# Substitutions in a minibinder for 4-carboxymuconolactone decarboxylase

The target is 4-carboxymuconolactone decarboxylase from Actinomycetes.

Target sequence: MNDRYARGLARQAELRGADERREVYDLLADTAPDLSRLAVEFAYGNVHARDGLDAARRELVILGALVALGDTRPQLRAHTSAALAAGLRPGEIVEAVMQAVPYAGFPRVFTAMTAVREVFADRGLLPVTAGRTGPCPPP

Starting binder sequence: GDDDDSDEEEEENLKILKIVKEVAKVITKSFVLSLVEVAASGASPEQKAKSVESVIRDFIYDMERLMPYAKENIQ

The predicted pose of the binder on its target:
Amino acid sequence: MNDRYARGLARQAELRGADERREVYDLLADTAPDLSRLAVEFAYGNVHARDGLDAARRELVILGALVALGDTRPQLRAHTSAALAAGLRPGEIVEAVMQAVPYAGFPRVFTAMTAVREVFADRGLLPVTAGRTGPCPPP
Amino acid sequence: GDDDDSDEEEEENLKILKIVKEVAKVITKSFVLSLVEVAASGASPEQKAKSVESVIRDFIYDMERLMPYAKENIQ
Repeated sequence: MNDRYARGLARQAELRGADERREVYDLLADTAPDLSRLAVEFAYGNVHARDGLDAARRELVILGALVALGDTRPQLRAHTSAALAAGLRPGEIVEAVMQAVPYAGFPRVFTAMTAVREVFADRGLLPVTAGRTGPCPPP
Repeated sequence: GDDDDSDEEEEENLKILKIVKEVAKVITKSFVLSLVEVAASGASPEQKAKSVESVIRDFIYDMERLMPYAKENIQ
């Protein structure tokens, strides 16, 4: 086991969400097992484990990129779980996906939001309260 | 001497075993912290049971990915 793989496993354990990741990794285990191993090594053991940006902020960037790519429902589910584990509130996750509307368009955001909603439903986190940080200022 | 290959193999096995132990500690810490969070939450008993199940599944999955490396270095 190389050092990046070990860091990747440790990072994934800290981010939880194994159910969502297992859905894809187990499906491909008989087709391309090295694809999952490379994802553990590079995405989690290298990039995600870098100093200089905390896990919660990294997950916000990841969610935005996944919304913009489109057709990334399994990854959106896995990284919604990771965002929750990193301490983000459900409302903050909704706001991150909302922020992609001007840059990725409504169809991608609607699709992405349904993936986010599925994770919240599975975890008993619905309905979502407002996602703004801090108190709502008076008019 | 003639046992240099055996010594190098033993040292490599010890290095891999150390890494496995370190990762197992992180997995176990995440498991314990997750259980503490569930216990401290204001969730209903039914939701807590669901959360504990999820935490256990995460732990098992993480350990299953680690175990092949432990077996290889114990043999």

All structures and effects on binding here are computed estimates, not measurements.

## Design 1

Does Leu33→Lys in the binder weaken its interaction with the target?

Prediction: No, the interaction is essentially unaffected. Neither leucine nor lysine makes steady target contact from this position in the first helix, which may explain why the added charge matters little. Binder Ser34 loses its packing against target Arg16 at no evident cost. The starting binder remains the parent, the best design so far.

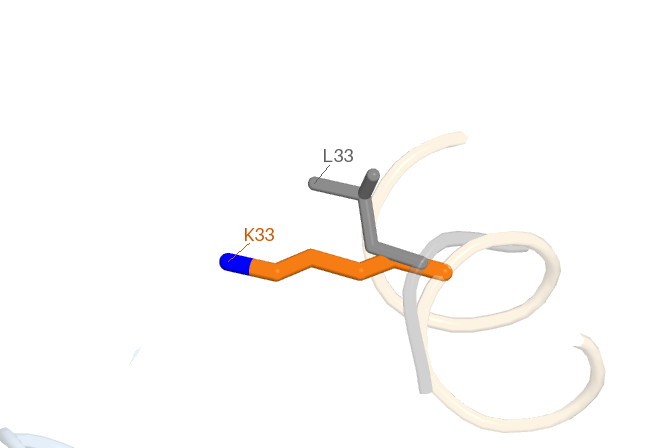
Leu33→Lys, with the old side chain gray and the new one orange; target residues, blue in close-ups, are too distant to appear here. Each close-up shows one of several predicted models, with close polar atoms joined by dashes; only those that persist from model to model count as bonds in the text.

## Design 2

What's the binding verdict on Arg57→Asp + Tyr61→Gln + Leu66→Tyr?

Prediction: Unfavorable, with weaker binding expected. In the parent's second helix, Arg57 forms a salt bridge with target Asp19, Tyr61 rests against target Ala18 and Arg22, and Leu66 meets target Met1. The variant cannot be placed reliably on the target. An acid facing Asp19 could be repelled, but any of the substitutions may contribute. The parent stays.

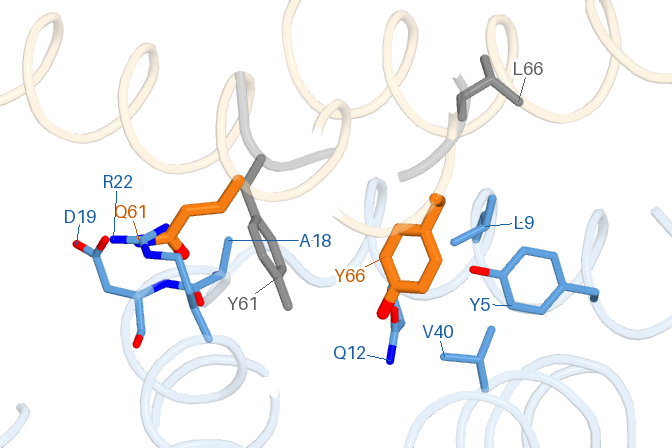
Leu66→Tyr + Tyr61→Gln, overlaid on the parent's pose, with target residues including Tyr5, Leu9, Ala18 and Arg22.

## Design 3

How does Glu37→His + Asp62→Ile + Leu66→Ile fare against the target, compared with the parent?

Prediction: It fares worse. In the parent, Asp62 lies against target Ala13 and Leu66 against target Met1, while Glu37 has no steady partner. The variant's binding position is uncertain, so its contacts cannot explain the decline. These substitutions are dropped.

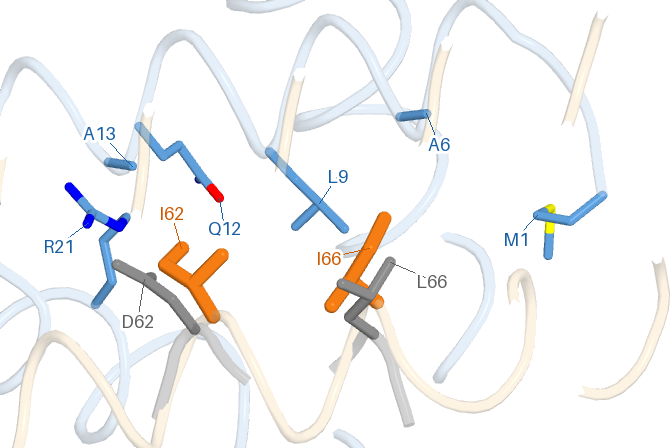
Asp62→Ile + Leu66→Ile, with target residues including Met1, Leu9, Ala13 and Arg21.

## Design 4

Would Ser54→Lys tighten or loosen the grip on the target?

Prediction: Tighten it. Ser54, in the binder's second helix, only grazes target Asp19. The longer, positive lysine forms a salt bridge with target Glu20 and lies along target Arg123, gains that apparently outweigh the arginine's like charge. Elsewhere, binder Asp62 pairs with target Arg21 and binder Arg65 meets target Tyr25, while binder Ser34 loses its packing against target Arg16. This design becomes the parent.

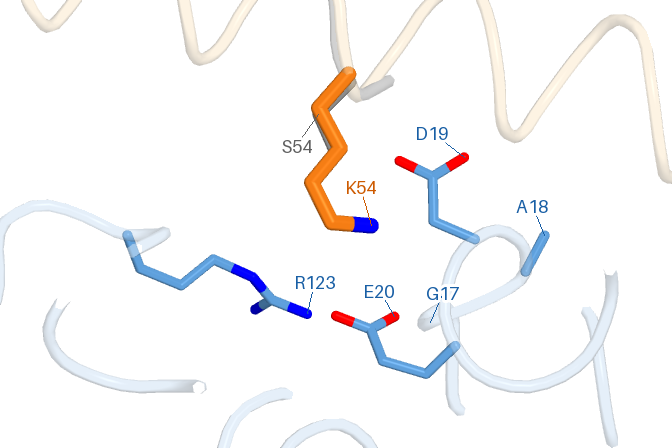
Ser54→Lys, with target Gly17, Ala18, Asp19, Glu20 and Arg123.

## Design 5

How does Ser34→Asp + Lys54→His + Arg65→Val alter the way the binder recognises the target?

Prediction: Recognition worsens. In the parent, Ser34 hydrogen-bonds to target Arg16, Lys54 pairs with target Glu20, and Arg65 lies against target Leu9 and Tyr25. No dependable arrangement emerges for the variant. Histidine, shorter and mostly neutral, is probably a poor replacement in the salt bridge, though its effect is not isolated. The parent is kept.

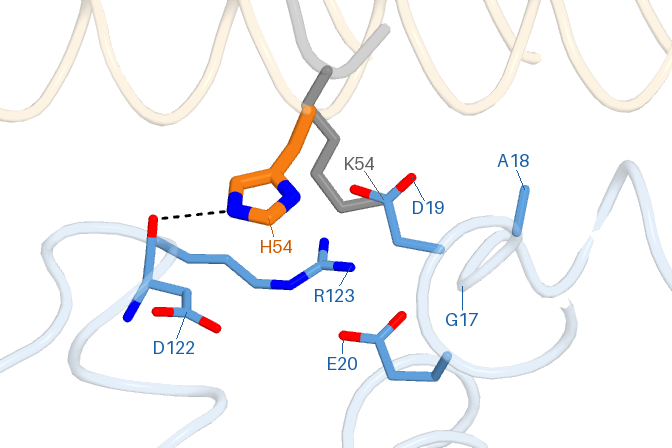
Lys54→His, with target residues including Asp19, Glu20, Asp122 and Arg123.

## Design 6

Does Leu33→Met weaken the interaction between binder and target?

Prediction: No, it stays about the same. Methionine, like leucine, only brushes target Arg16, and binder Arg65 loses contact with target Tyr25 without a clear penalty. As with lysine earlier, the result suggests that binder position 33 contributes little. The parent keeps its leucine.

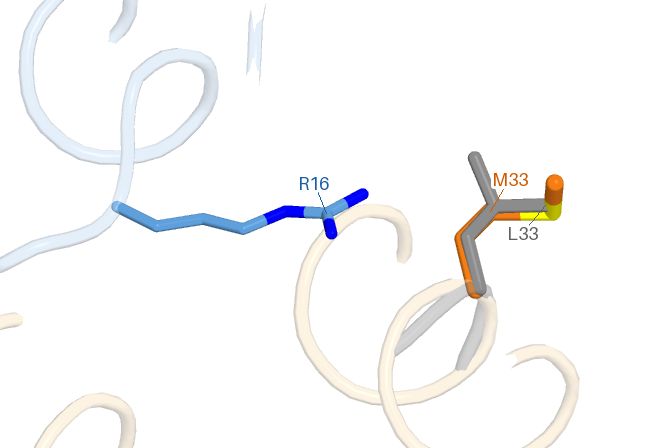
Leu33→Met, with target Arg16.

## Design 7

What's the binding verdict on Ile19→Leu + Ser51→Gln + Tyr69→Trp?

Prediction: Favorable, with stronger binding expected. In the binder's first helix, Leu19 settles against target Asp3 and Ala6, which isoleucine only skimmed. In the second, Gln51 hydrogen-bonds to the backbone of target Arg123, where serine had no steady contact. Binder Trp69 keeps tyrosine's contact with target Tyr5 and trades Met1 for Ala6.

Binder Glu12 and Ile16 now meet target Met1, and binder Leu66 meets target Leu9. Closer packing and longer reach plausibly both help, but no single substitution can be credited. All three are carried forward.

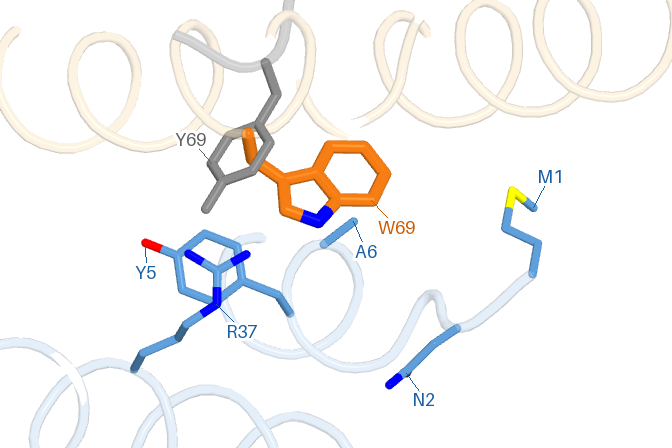
Tyr69→Trp, with target Met1, Asn2, Tyr5, Ala6 and Arg37.

## Design 8

How does Ala43→Leu + Arg57→Lys fare compared with the parent?

Prediction: It fares better. In the binder's loop, Ala43 has no lasting target contact, whereas the larger leucine reaches target Arg123 and Gly124. Binder Lys57 gives up arginine's salt bridge with target Asp19 and rests against target Arg22, without the earlier close approach of like charges.

Binder Ser30 also gains packing against target Ala13 and Arg16, and binder Gln51 shifts its hydrogen bond to the backbone of target Asp122. The gain could reflect the loop contact, reduced repulsion or both. This is the new parent.

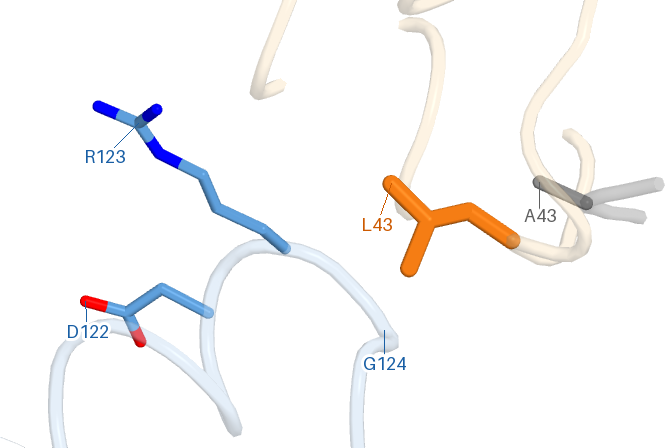
Ala43→Leu, with target Asp122, Arg123 and Gly124.

## Design 9

Would Gln51→Tyr + Tyr61→Trp + Arg65→Trp tighten or loosen the grip?

Prediction: Loosen it greatly. Binder Tyr51 engages target Arg123 in place of the Asp122 backbone, and binder Trp61 keeps target Arg22 but loses Tyr25. Binder Trp65 spreads beyond target Tyr5 and Leu9 onto Tyr25, Ser36, Arg37 and Val40, yet lacks arginine's hydrogen bond to target Gln12. Binder Trp69 also loses a hydrogen bond to the backbone of target Asn2. Broader aromatic contact does not seem to repay these losses, and the parent stays.

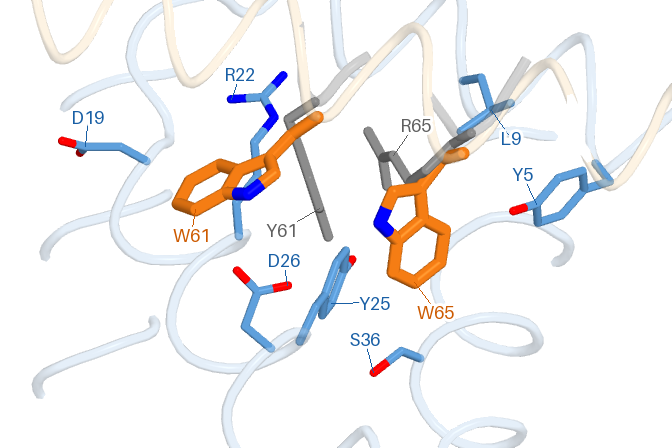
Arg65→Trp + Tyr61→Trp, with target residues including Tyr5, Leu9, Arg22 and Tyr25.

## Design 10

How does Tyr61→Asn + Glu72→Arg alter recognition of the target?

Prediction: Recognition worsens sharply. Binder Tyr61 lies against target Arg22 and Tyr25, while the small, polar asparagine retains only Arg22. Binder Glu72 grazes target Arg37, and its replacement finds no steady partner. Losing the ring may hurt, as may reversing a charge near a target arginine. Neither substitution is kept.

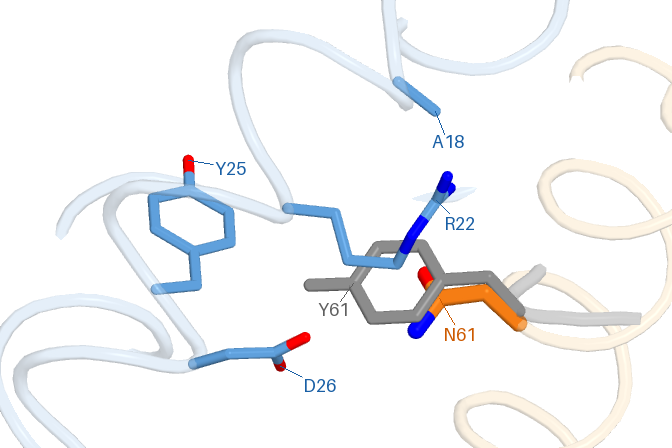
Tyr61→Asn, with target Ala18, Arg22, Tyr25 and Asp26.

## Design 11

Does Ile16→Tyr + Arg65→Val weaken the interaction?

Prediction: Yes, by a wide margin. Binder Arg65 lies along target Tyr5 and Leu9 and hydrogen-bonds to Gln12, a combination suited to a long side chain with a polar tip. Valine keeps only Leu9. Binder position 16 moves from target Met1 to Asn2, and binder Ser30 loses its packing against target Ala13 and Arg16, so the harm may involve both helices. The parent is retained.

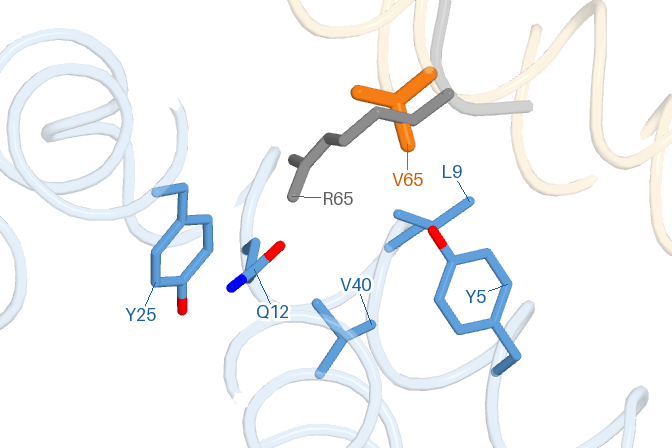
Arg65→Val, with target Tyr5, Leu9, Gln12, Tyr25 and Val40.

## Design 12

What's the binding verdict on Lys57→Tyr + Arg65→Gln?

Prediction: Unfavorable, with much weaker binding expected. Binder Tyr57 hardly reaches target Arg22, against which lysine rested. Binder Gln65 keeps contact with target Leu9 but hydrogen-bonds to target Tyr5 instead of Gln12. Each substitution also removes a positive charge, and their effects cannot be separated. Both are dropped.

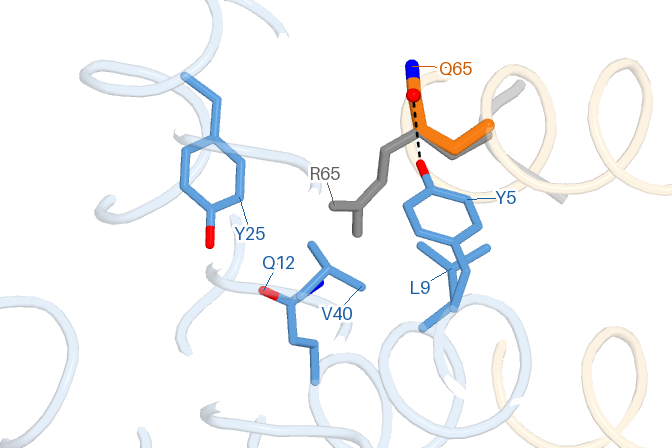
Arg65→Gln, with target Tyr5, Leu9, Gln12, Tyr25 and Val40.

## Design 13

How does Ile16→His + Arg65→Leu fare compared with the parent?

Prediction: It fares far worse. Binder His16 exchanges packing against target Met1 for a hydrogen bond to Asp3. Binder Leu65, like valine, holds target Leu9 but loses Tyr5 and Gln12, suggesting that a nonpolar side chain does only part of arginine's job. A salt bridge between binder Lys54 and target Asp19 disappears too, so the cause may be shared. The parent stays.

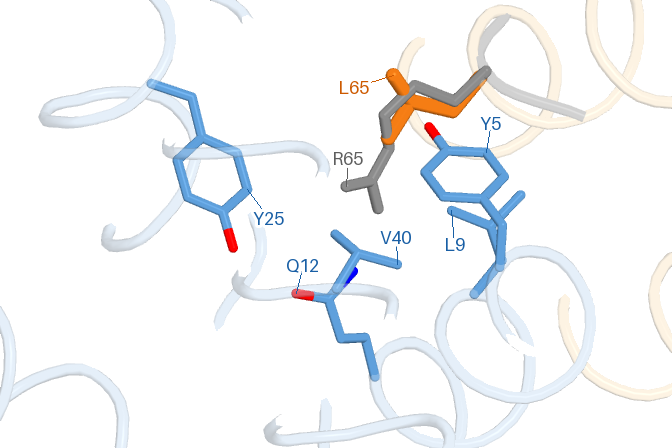
Arg65→Leu, with target Tyr5, Leu9, Gln12, Tyr25 and Val40.

## Design 14

Would Lys15→Arg + Gln75→Asn tighten or loosen the grip?

Prediction: Tighten it. In the binder's first helix, Lys15 has no steady partner, but arginine, with its longer reach and broad charged tip, forms a salt bridge with target Asp3. Binder Glu12 and Ile16 let go of target Met1. The binder's terminal position 75 makes no steady contact before or after, so the bridge is a plausible explanation, though it is not tested alone. Both substitutions pass into the parent.

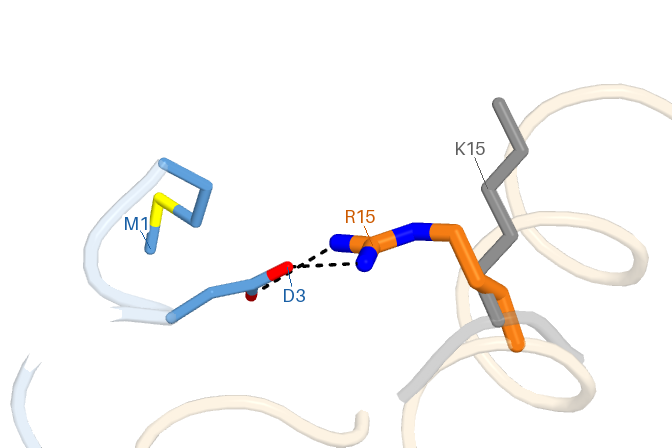
Lys15→Arg, with target Met1 and Asp3.

## Design 15

How does Glu12→Gln + Asp62→Pro + Glu72→Lys alter recognition?

Prediction: Recognition becomes much worse. The parent's contacts here are only glancing: Glu12 with target Met1, Asp62 with target Leu9, Ala13 and Ala18, and Glu72 with target Arg37. The variant has no trustworthy placement. Proline may disrupt the binder's second helix, but that is an inference from general chemistry. The parent is unchanged.

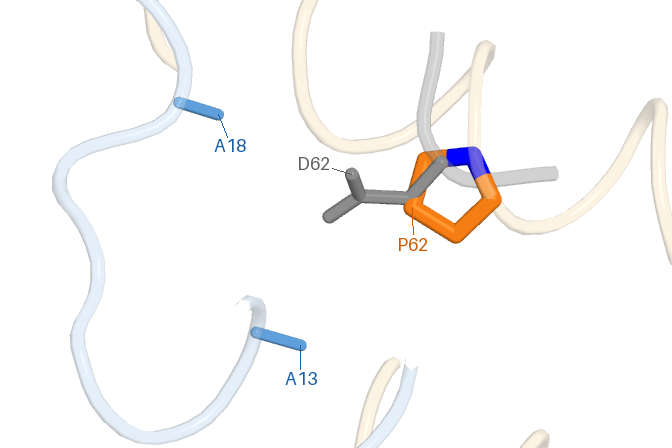
Asp62→Pro, overlaid on the parent's pose, with target Ala13 and Ala18.

## Design 16

Does Arg15→Asn + Val26→Tyr weaken the interaction?

Prediction: Yes, severely. Short, neutral Asn15 in the binder loses the salt bridge with target Asp3. Binder Tyr26 meets target Ala10 and Glu14 just as valine does, so its bulk brings no new partner. The lost bridge is the visible difference, although the larger ring may also fit poorly. Neither substitution is kept.

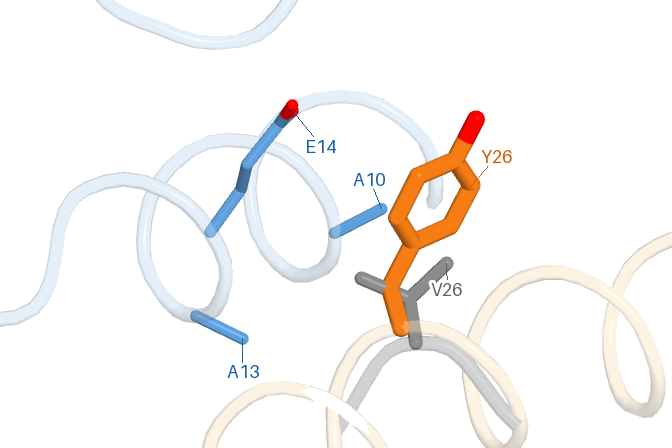
Val26→Tyr, with target Ala10, Ala13 and Glu14.

## What does this target want from a binder?

Design 14 is the best overall, with a confidently modelled interface and far better predicted binding than the start. It carries Lys15→Arg + Ile19→Leu + Ala43→Leu + Ser51→Gln + Ser54→Lys + Arg57→Lys + Tyr69→Trp + Gln75→Asn.

Final binder sequence: GDDDDSDEEEEENLRILKLVKEVAKVITKSFVLSLVEVAASGLSPEQKAKQVEKVIKDFIYDMERLMPWAKENIN

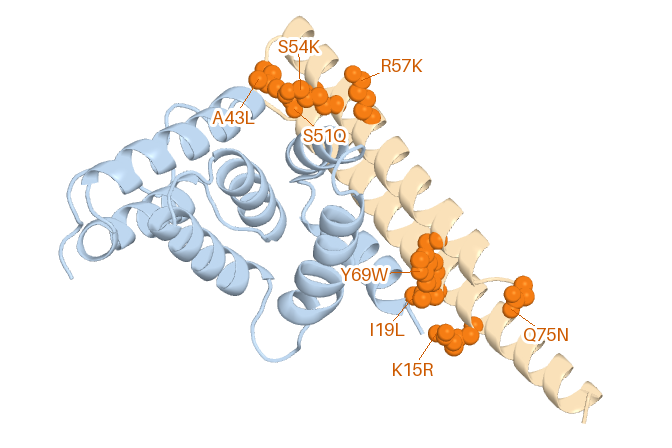
The final complex, with the target pale blue, the binder pale orange and side chains that differ from the start as orange spheres.

The predictions favor nonpolar packing along the target helix running from Asp3 to Glu14, supplied by binder Leu19, Val23, Val26, Leu66 and Trp69. Binder Tyr61 adds a ring against target Arg22, and the binder's loop places Leu43 against target Arg123 and Gly124.

Around this packing, they favor complementary charges: binder Arg15, Glu37, Lys54 and Asp58 pair with target Asp3, Arg16, Asp19 and Arg22, respectively. Polar binder residues Ser30 and Gln51 hydrogen-bond to the target backbone at Ala13 and Asp122. Among the retained substitutions, only Ser54→Lys shows its predicted benefit in isolation.

At binder position 65, the predictions favor arginine, which touches target Leu9 while hydrogen-bonding to Gln12. Every design replacing it fares worse, though always alongside other substitutions. With the same caveat, they argue against shortening the binder's Arg15 or Lys54, replacing its Tyr61, or putting proline into its second helix.